Designing a minibinder for the KstR C-terminal domain

This site asks a binder to bury nonpolar side chains spread across several helices while accommodating the charged and polar groups beside them. The target is an HTH-type transcriptional repressor KstR C-terminal domain-containing protein, and the binder is a 70-residue helical miniprotein. All structures and binding outcomes here are computed, not measured.

Target sequence: MQDQLETLHDTLRKKPPAGDTPAERVAETLMRAFRALQREPQLADAMVRALTFADRSVSPEVDQVSRQTTMIILDAMELTDPTPEQLAAVRVIEHTWHSALITWLSGRASSAQVKSDIETVCRLMDLTASPHH

Starting binder: SVEDDFLKLIVLRVAEMLIKGAGSDNAEELVNEAIKAAEDADPSDVMKEVKKLLREAKKEIKEAKKRAKQ

Computed backbone of the complex, before any changes:
């Protein structure tokens, strides 16, 4: 069951996200995930609805998805010991990414808007978490 | 590809959530919608794996519903 996360980690090591800064690498990683969903919009709609409207009985499974997403983002940032402030920044990036998916699926935002929002949140959170760059 | 690996991970996690929530009519409806979307997609190796995961989840959802009635 955890084989697929290890598979993704192996593939990311072979094809690391492009970017000179943590913000650029995180944005590229999240855009790779978005492009996967974009190829199959009807499947993406079903998947995102299941995650969005999961009730409390599956809270542990939703928490696992969040933890795995956080690990993927931290790997793109090349961080091994994140501070609580860095973890909070990652949490905000995750919220923004999820909200961007919802607005895209409902037809309220284009894919270009999704890209712009993800790049923006990654720059804003990077500036907040690392004031000296 | 990285994108294929992301898609498979997402589908796997959602399938696990739907199986855990199998006592809900919503779980079977959502997995049926996902299967139909995958069947309507262009053929590819990743979509074969996605369909297999979703069909296995549907079987587990049905078995879980049967056990709850018994």
């Amino acid at each position: 069951m955890q084989d697929q996360l290890e598979t993704l980690h192996d593939t990311l090591r072979k094809k690391p996200p492009a970017g000179d800064t943590p913000a650029e690498r995180v944005a590229e990683t999240l855009m790779r995930a978005f492009r996967a969903l974009q190829r199959e919009p009807q499947l993406a709609d079903a998947m995102v609805r299941a995650l969005t409207f999961a009730d409390r009985s599956v809270s542990p499974e939703v928490d696992q998805v969040s933890r795995q997403t956080t690990m993927i983002i931290l790997d793109a940032m090349e961080l091994t010991d994140p501070t609580p402030e860095q973890l909070a920044a990652v949490r905000v990036i995750e919220h923004t990414w999820h909200s961007a998916l919802i607005t895209w699926l409902s037809g309220r935002a284009s894919s270009a808007q999704v890209k712009s929002d993800i790049e923006t949140v990654c720059r804003l959170m990077d500036l907040t978490a690392s004031p000296h760059h | 590809s990285v994108e294929d690996d992301f898609l498979k991970l997402i589908v796997l996690r959602v399938a696990e959530m739907l199986i855990k929530g199998a006592g809900s009519d919503n779980a079977e409806e959502l997995v049926n919608e996902a299967i139909k979307a995958a069947e309507d997609a262009d053929p590819s190796d990743v979509m074969k794996e996605v369909k297999k995961l979703l069909r296995e989840a549907k079987k587990e959802i049905k078995e879980a519903k049967k056990r709850a009635k018994q």

Each trial makes replacements in the reference, the best design so far, and is compared with it. Replacements carry forward only when a trial becomes the new reference.

Trial 1. L7P, R13W and L18N are predicted to be strongly unfavorable. In the reference, binder Leu7 meets target Leu43, binder Arg13 lies against target Val65 and hydrogen-bonds to target Gln68, and binder Leu18 grazes target Ala50. The variant cannot be placed reliably, so its contacts are unknown. Proline may disrupt the first helix, though no replacement is isolated.

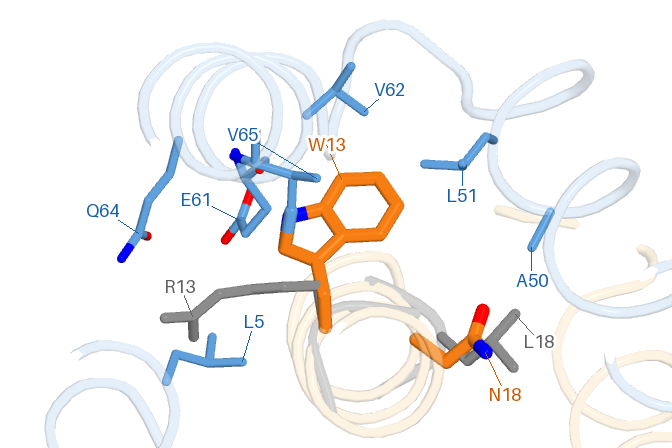
R13W and L18N near target Ala50, Leu51 and Val65, with old side chains gray, new ones orange and target residues blue. These views use one predicted model apiece and draw its polar contacts as dashes; some don't hold up in repeat predictions, and the text doesn't count them.

Trial 2. With D5F and M47G, modelled association deteriorates sharply. Binder Asp5 hydrogen-bonds to target Gln4 and Thr11; phenylalanine loses those bonds and rests against target Leu8, Thr11 and Lys15. Glycine removes binder Met47's contact with target Glu40. Lost polar pairing or a more flexible third helix could be responsible.

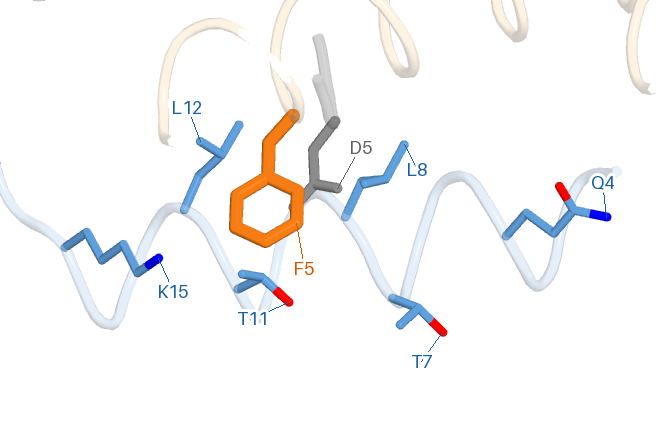
D5F beside target Gln4, Leu8, Thr11 and Lys15.

Trial 3. G21Q, G23L and V31M are expected to be neutral for binding. Where binder Gly21 only brushes target Val58, glutamine makes fuller contact and hydrogen-bonds to the backbone of target Asp55, without evident benefit. Binder positions 23 and 31 have no consistent target partner before or after.

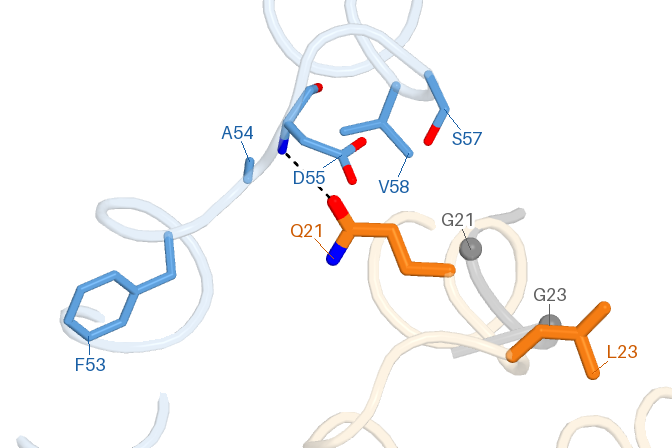
G21Q and G23L with target Asp55 and Val58.

Trial 4. Introducing L9Y and A34M increases predicted affinity, and this design becomes the reference. Binder Leu9 contacts target Gln4 and Leu5, whereas tyrosine spans target Leu5, Leu8 and Ile72. Binder Met34 settles against target Leu43, Ala46 and Met47, which alanine scarcely reaches. Both larger side chains plausibly fill nonpolar space, but their contributions cannot be separated.

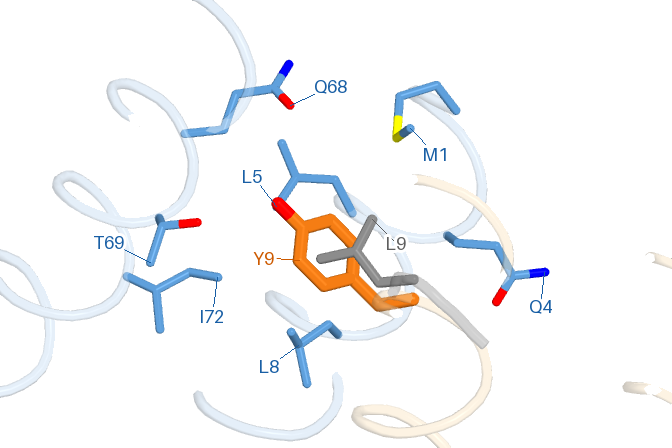
L9Y among target Leu5, Leu8 and Ile72.

Trial 5. The prediction for L7P and K20Q is a large loss in affinity. Binder Leu7 skims the target around Leu37 and Leu43, and binder Lys20 contacts target Glu61; the variant yields no dependable bound structure. This second loss involving L7P fits proline's inability to donate a helical backbone hydrogen bond.

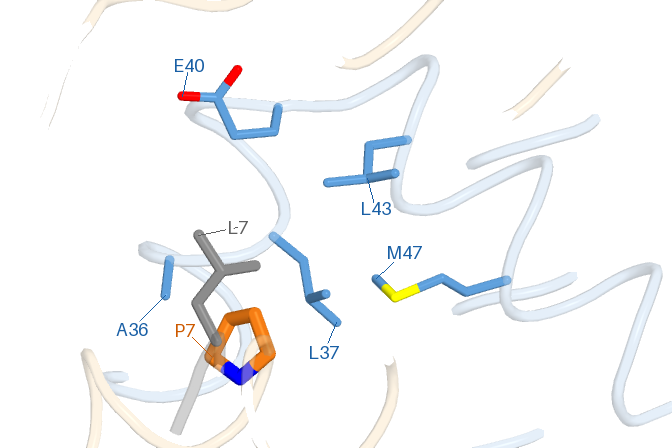
L7P near target Ala36, Leu37 and Leu43.

Trial 6. V14K, E33R and A37S are computed to be highly unfavorable. Binder Val14 sits against target Met47 and Leu51, binder Glu33 forms a salt bridge with target Arg49, and binder Ala37 meets target Gln42 and Leu43. The new arrangement is uncertain, but burying lysine and placing arginine opposite arginine are plausible costs.

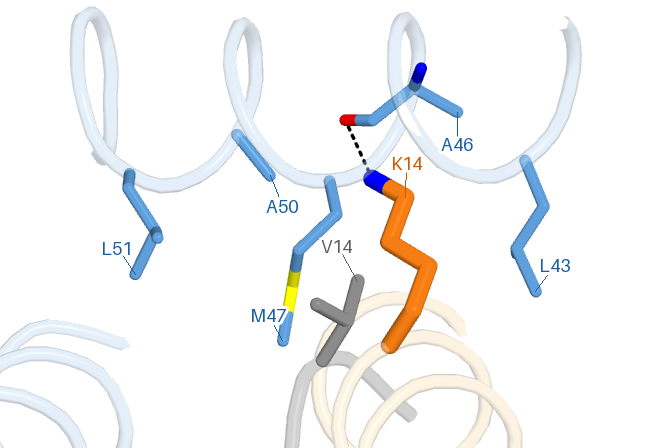
V14K beside target Met47 and Leu51.

Trial 7. With E3L and E33W, predicted association weakens. Binder Glu3 and Glu33 give up salt bridges to target Arg35 and Arg49, respectively. The leucine contacts target Arg32, Arg35, Ala36 and Arg39, with a backbone hydrogen bond to the last, while the tryptophan covers target Ala46 and Arg49. Here the new contacts apparently fail to repay the lost charge pairing.

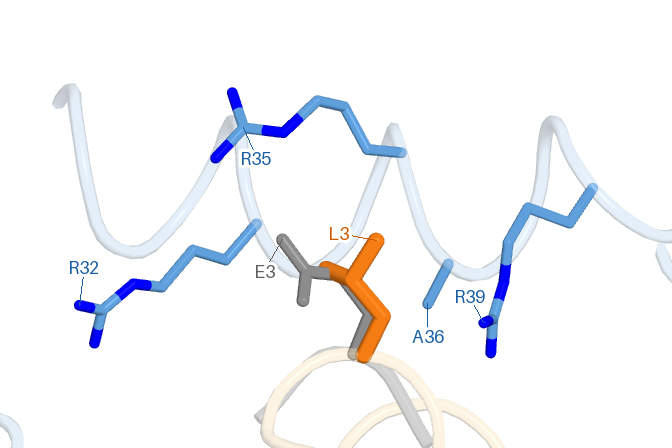
E3L among target Arg32, Arg35, Ala36 and Arg39.

Trial 8. D4W and K8H are expected to be very detrimental to binding. Binder Asp4's salt bridge with target Arg39 becomes a simple tryptophan contact. Binder His8 hydrogen-bonds to target Gln4, which lysine hardly reaches. Losing the acid may outweigh that new bond, although either replacement could contribute.

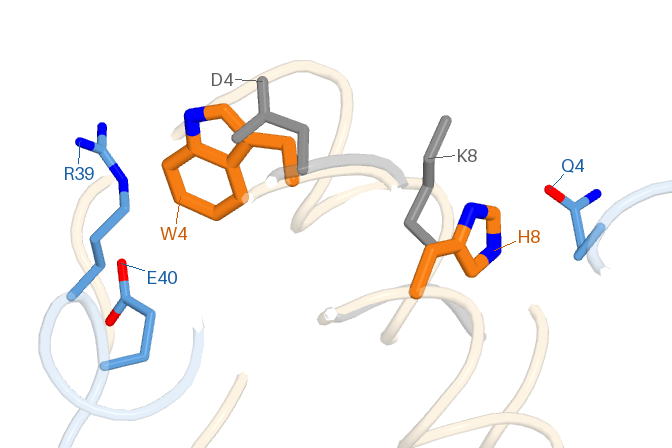
K8H and D4W with target Gln4, Arg39 and Glu40.

Trial 9. Introducing L30F and M47W greatly decreases predicted affinity. Binder Phe30 keeps leucine's target partners, Arg49, Ala50 and Phe53. Binder Trp47 retains target Glu40 and adds target Leu43. These contacts do not explain the loss, though replacing binder Met47 again accompanies a steep decline.

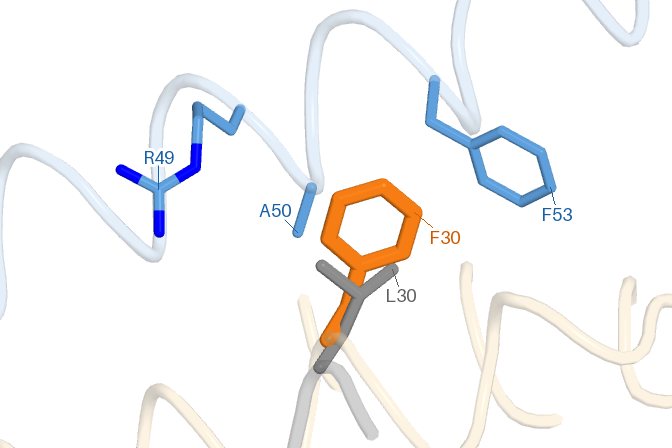
L30F beside target Arg49, Ala50 and Phe53.

Trial 10. For V2E, V11F and L30E, the prediction is a large drop in affinity. Binder Glu2 and Glu30 gain salt bridges to target Arg32 and Arg49, and binder Phe11 extends valine's contact with target Met47 to target Leu43. However, binder Met34 loses that leucine, and binder Asp42 approaches the like-charged target Glu40. Crowding, repulsion or an acid against target Phe53 could outweigh the new bridges.

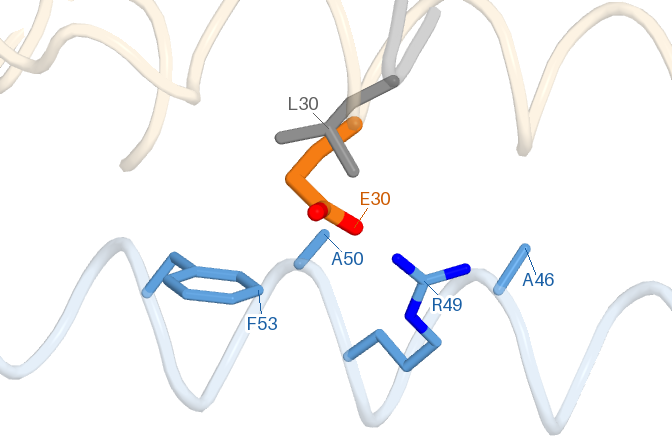
L30E near target Arg49, Ala50 and Phe53.

Trial 11. I10M, R13L and V14T are predicted to be favorable, and all carry forward into the new reference. Binder Met10 keeps isoleucine's contact with target Leu37 and exchanges target Met47 for Ala33. Binder Leu13 adds target Leu5 to arginine's contact with target Val65, while binder Thr14 preserves valine's partners. Binder Glu16 also gains a hydrogen bond to target Gln2's backbone. A better nonpolar fit is plausible, but the credit belongs to the set.

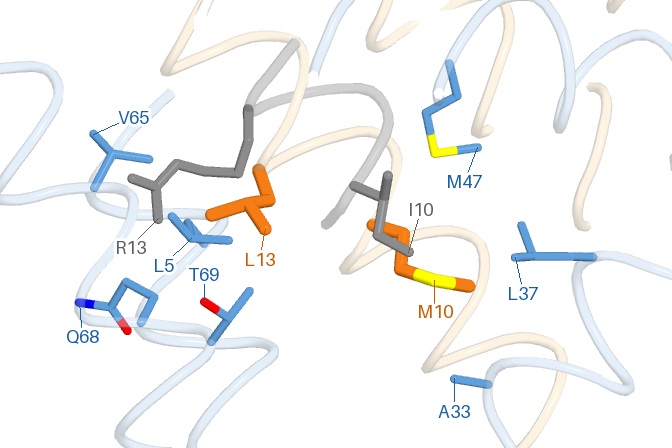
R13L and I10M among target Leu5, Ala33, Leu37 and Val65.

Trial 12. With D40E and L53I, modelled association holds. Either acid at binder position 40 only grazes target Gln42, and either nonpolar residue at binder position 53 contacts target Met1. Conserved chemistry probably accounts for the similar outcome.

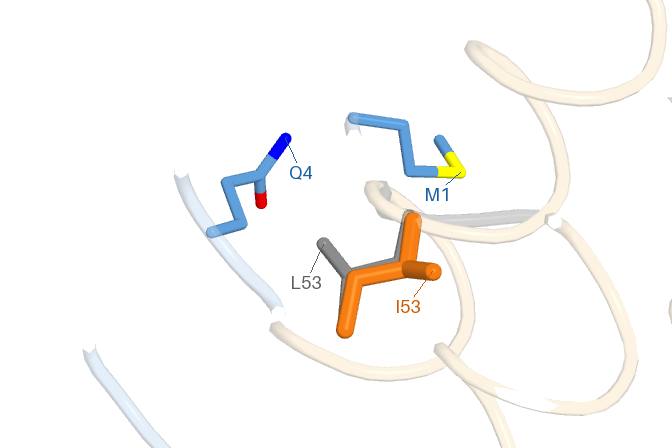
L53I near target Met1 and Gln4.

Trial 13. K8A and E16K are expected to be detrimental to binding. Binder Ala8 meets target Leu8 more fully than lysine does. Binder Glu16 hydrogen-bonds to the backbones of target Met1 and Gln2, whereas lysine bonds only to Gln2. Binder Leu53 and Ala57 also lose target Met1. An acid may better suit the exposed backbone donors where this target helix begins.

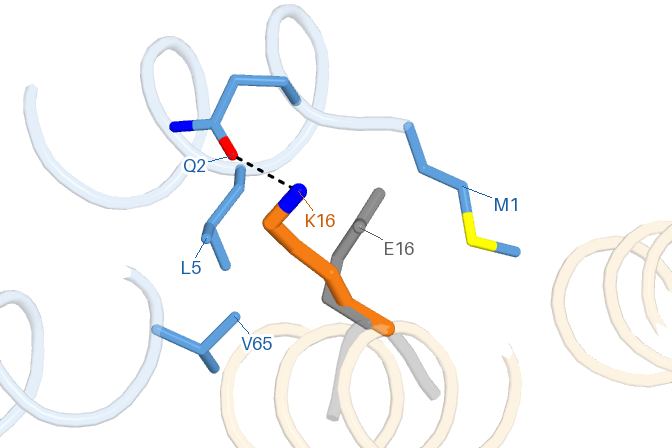
E16K with target Met1, Gln2, Leu5 and Val65.

Trial 14. Introducing V11A and N26E leaves predicted affinity about unchanged. Binder Val11 only skirts target Leu43 and Met47, and alanine still brushes the latter, suggesting there is little to lose. Binder Glu26 engages target Phe53 more than asparagine does, to no clear advantage.

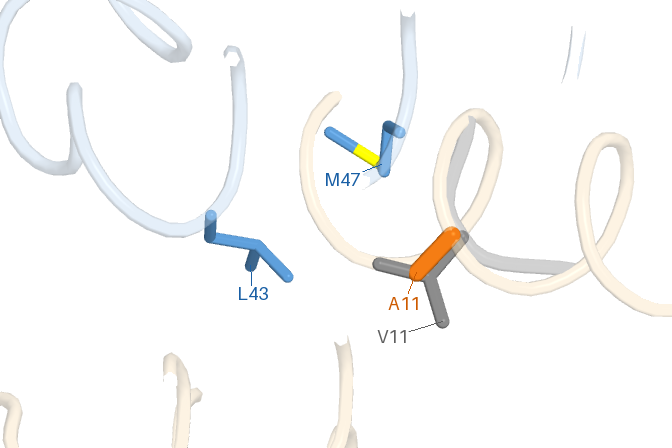
V11A beside target Leu43 and Met47.

Trial 15. The prediction for K8A and G21L is no real difference in affinity. Binder Ala8 again meets target Leu8. Binder Leu21 expands glycine's faint contact with target Val62 to include target Phe53, Ala54 and Ser57, while binder Lys20 loses that valine. Tolerance of K8A here points toward E16K as the liability in trial 13.

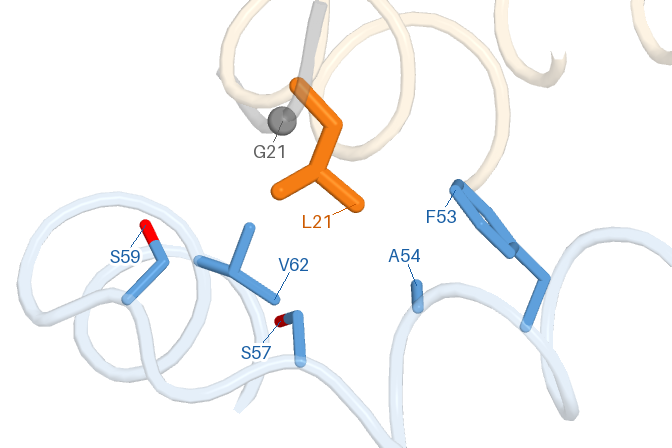
G21L among target Phe53, Ala54, Ser57 and Val62.

Trial 16. E3V, L30F and E33W have essentially no computed effect. The salt bridges to target Arg35 and Arg49 disappear. Binder Val3 instead lies against target Arg35, Ala36 and Arg39, and both new aromatic rings contact target Arg49. Those bridges thus appear replaceable in this setting, and M47W becomes the likelier cause of trial 9's loss, although the reference has since changed.

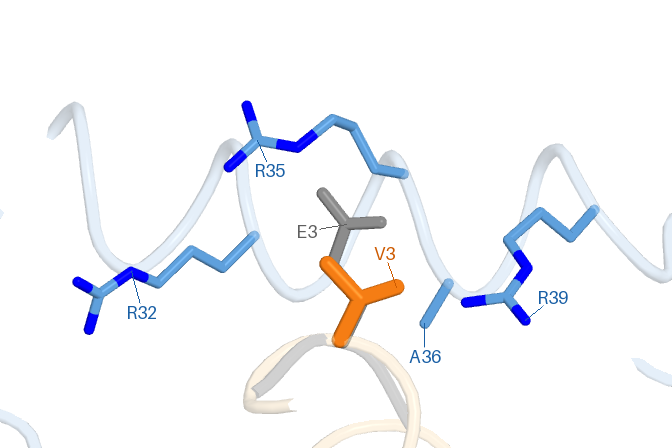
E3V near target Arg35, Ala36 and Arg39.

Trial 17. With N26E and L53I, predicted association stays level. Binder Glu26 again leans on target Phe53, and binder Ile53 keeps target Met1. Binder Glu16 loses its bond to target Gln2's backbone, so that bond alone seems dispensable.

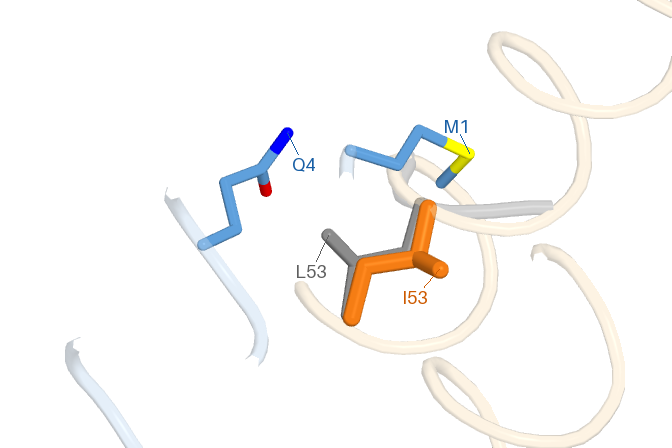
L53I beside target Met1 and Gln4.

The best design overall comes from trial 11. It carries L9Y, I10M, R13L, V14T and A34M and is predicted to bind far better than the starting binder, with a confidently modelled interface.

Final binder: SVEDDFLKYMVLLTAEMLIKGAGSDNAEELVNEMIKAAEDADPSDVMKEVKKLLREAKKEIKEAKKRAKQ

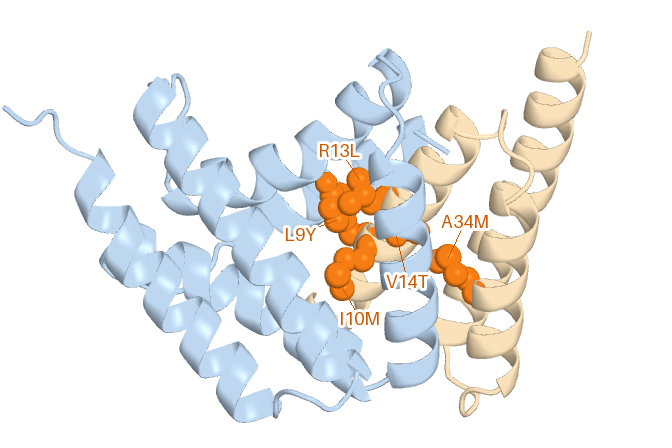
The final complex, with the target pale blue, the binder pale orange and side chains that differ from the start as orange spheres.

The predictions favor a largely nonpolar face on the binder's first helix. Aromatic Phe6 and Tyr9 sit around target Leu12, while binder Met10, Leu13 and Met17 cover target Leu37, Leu5, Val65 and Leu51. Binder position 14 accepts compact, uncharged valine or threonine. On the second helix, nonpolar Leu30 and Met34 and small Ala37 extend the interface from target Phe53 to Leu43.

Around this core, the predictions favor keeping binder Asp4 near target Arg39, binder Asp5 near target Lys15, binder Glu16 at the start of the target chain, and Met47 on the binder's third helix. Extra contact at binder positions 21 and 26 brings no evident gain. The binder replacements to avoid are proline in the first helix, lysine at 14 or 16, aromatics at 4 or 5, and glycine or tryptophan at 47, with each warning inferred from replacements made in combination.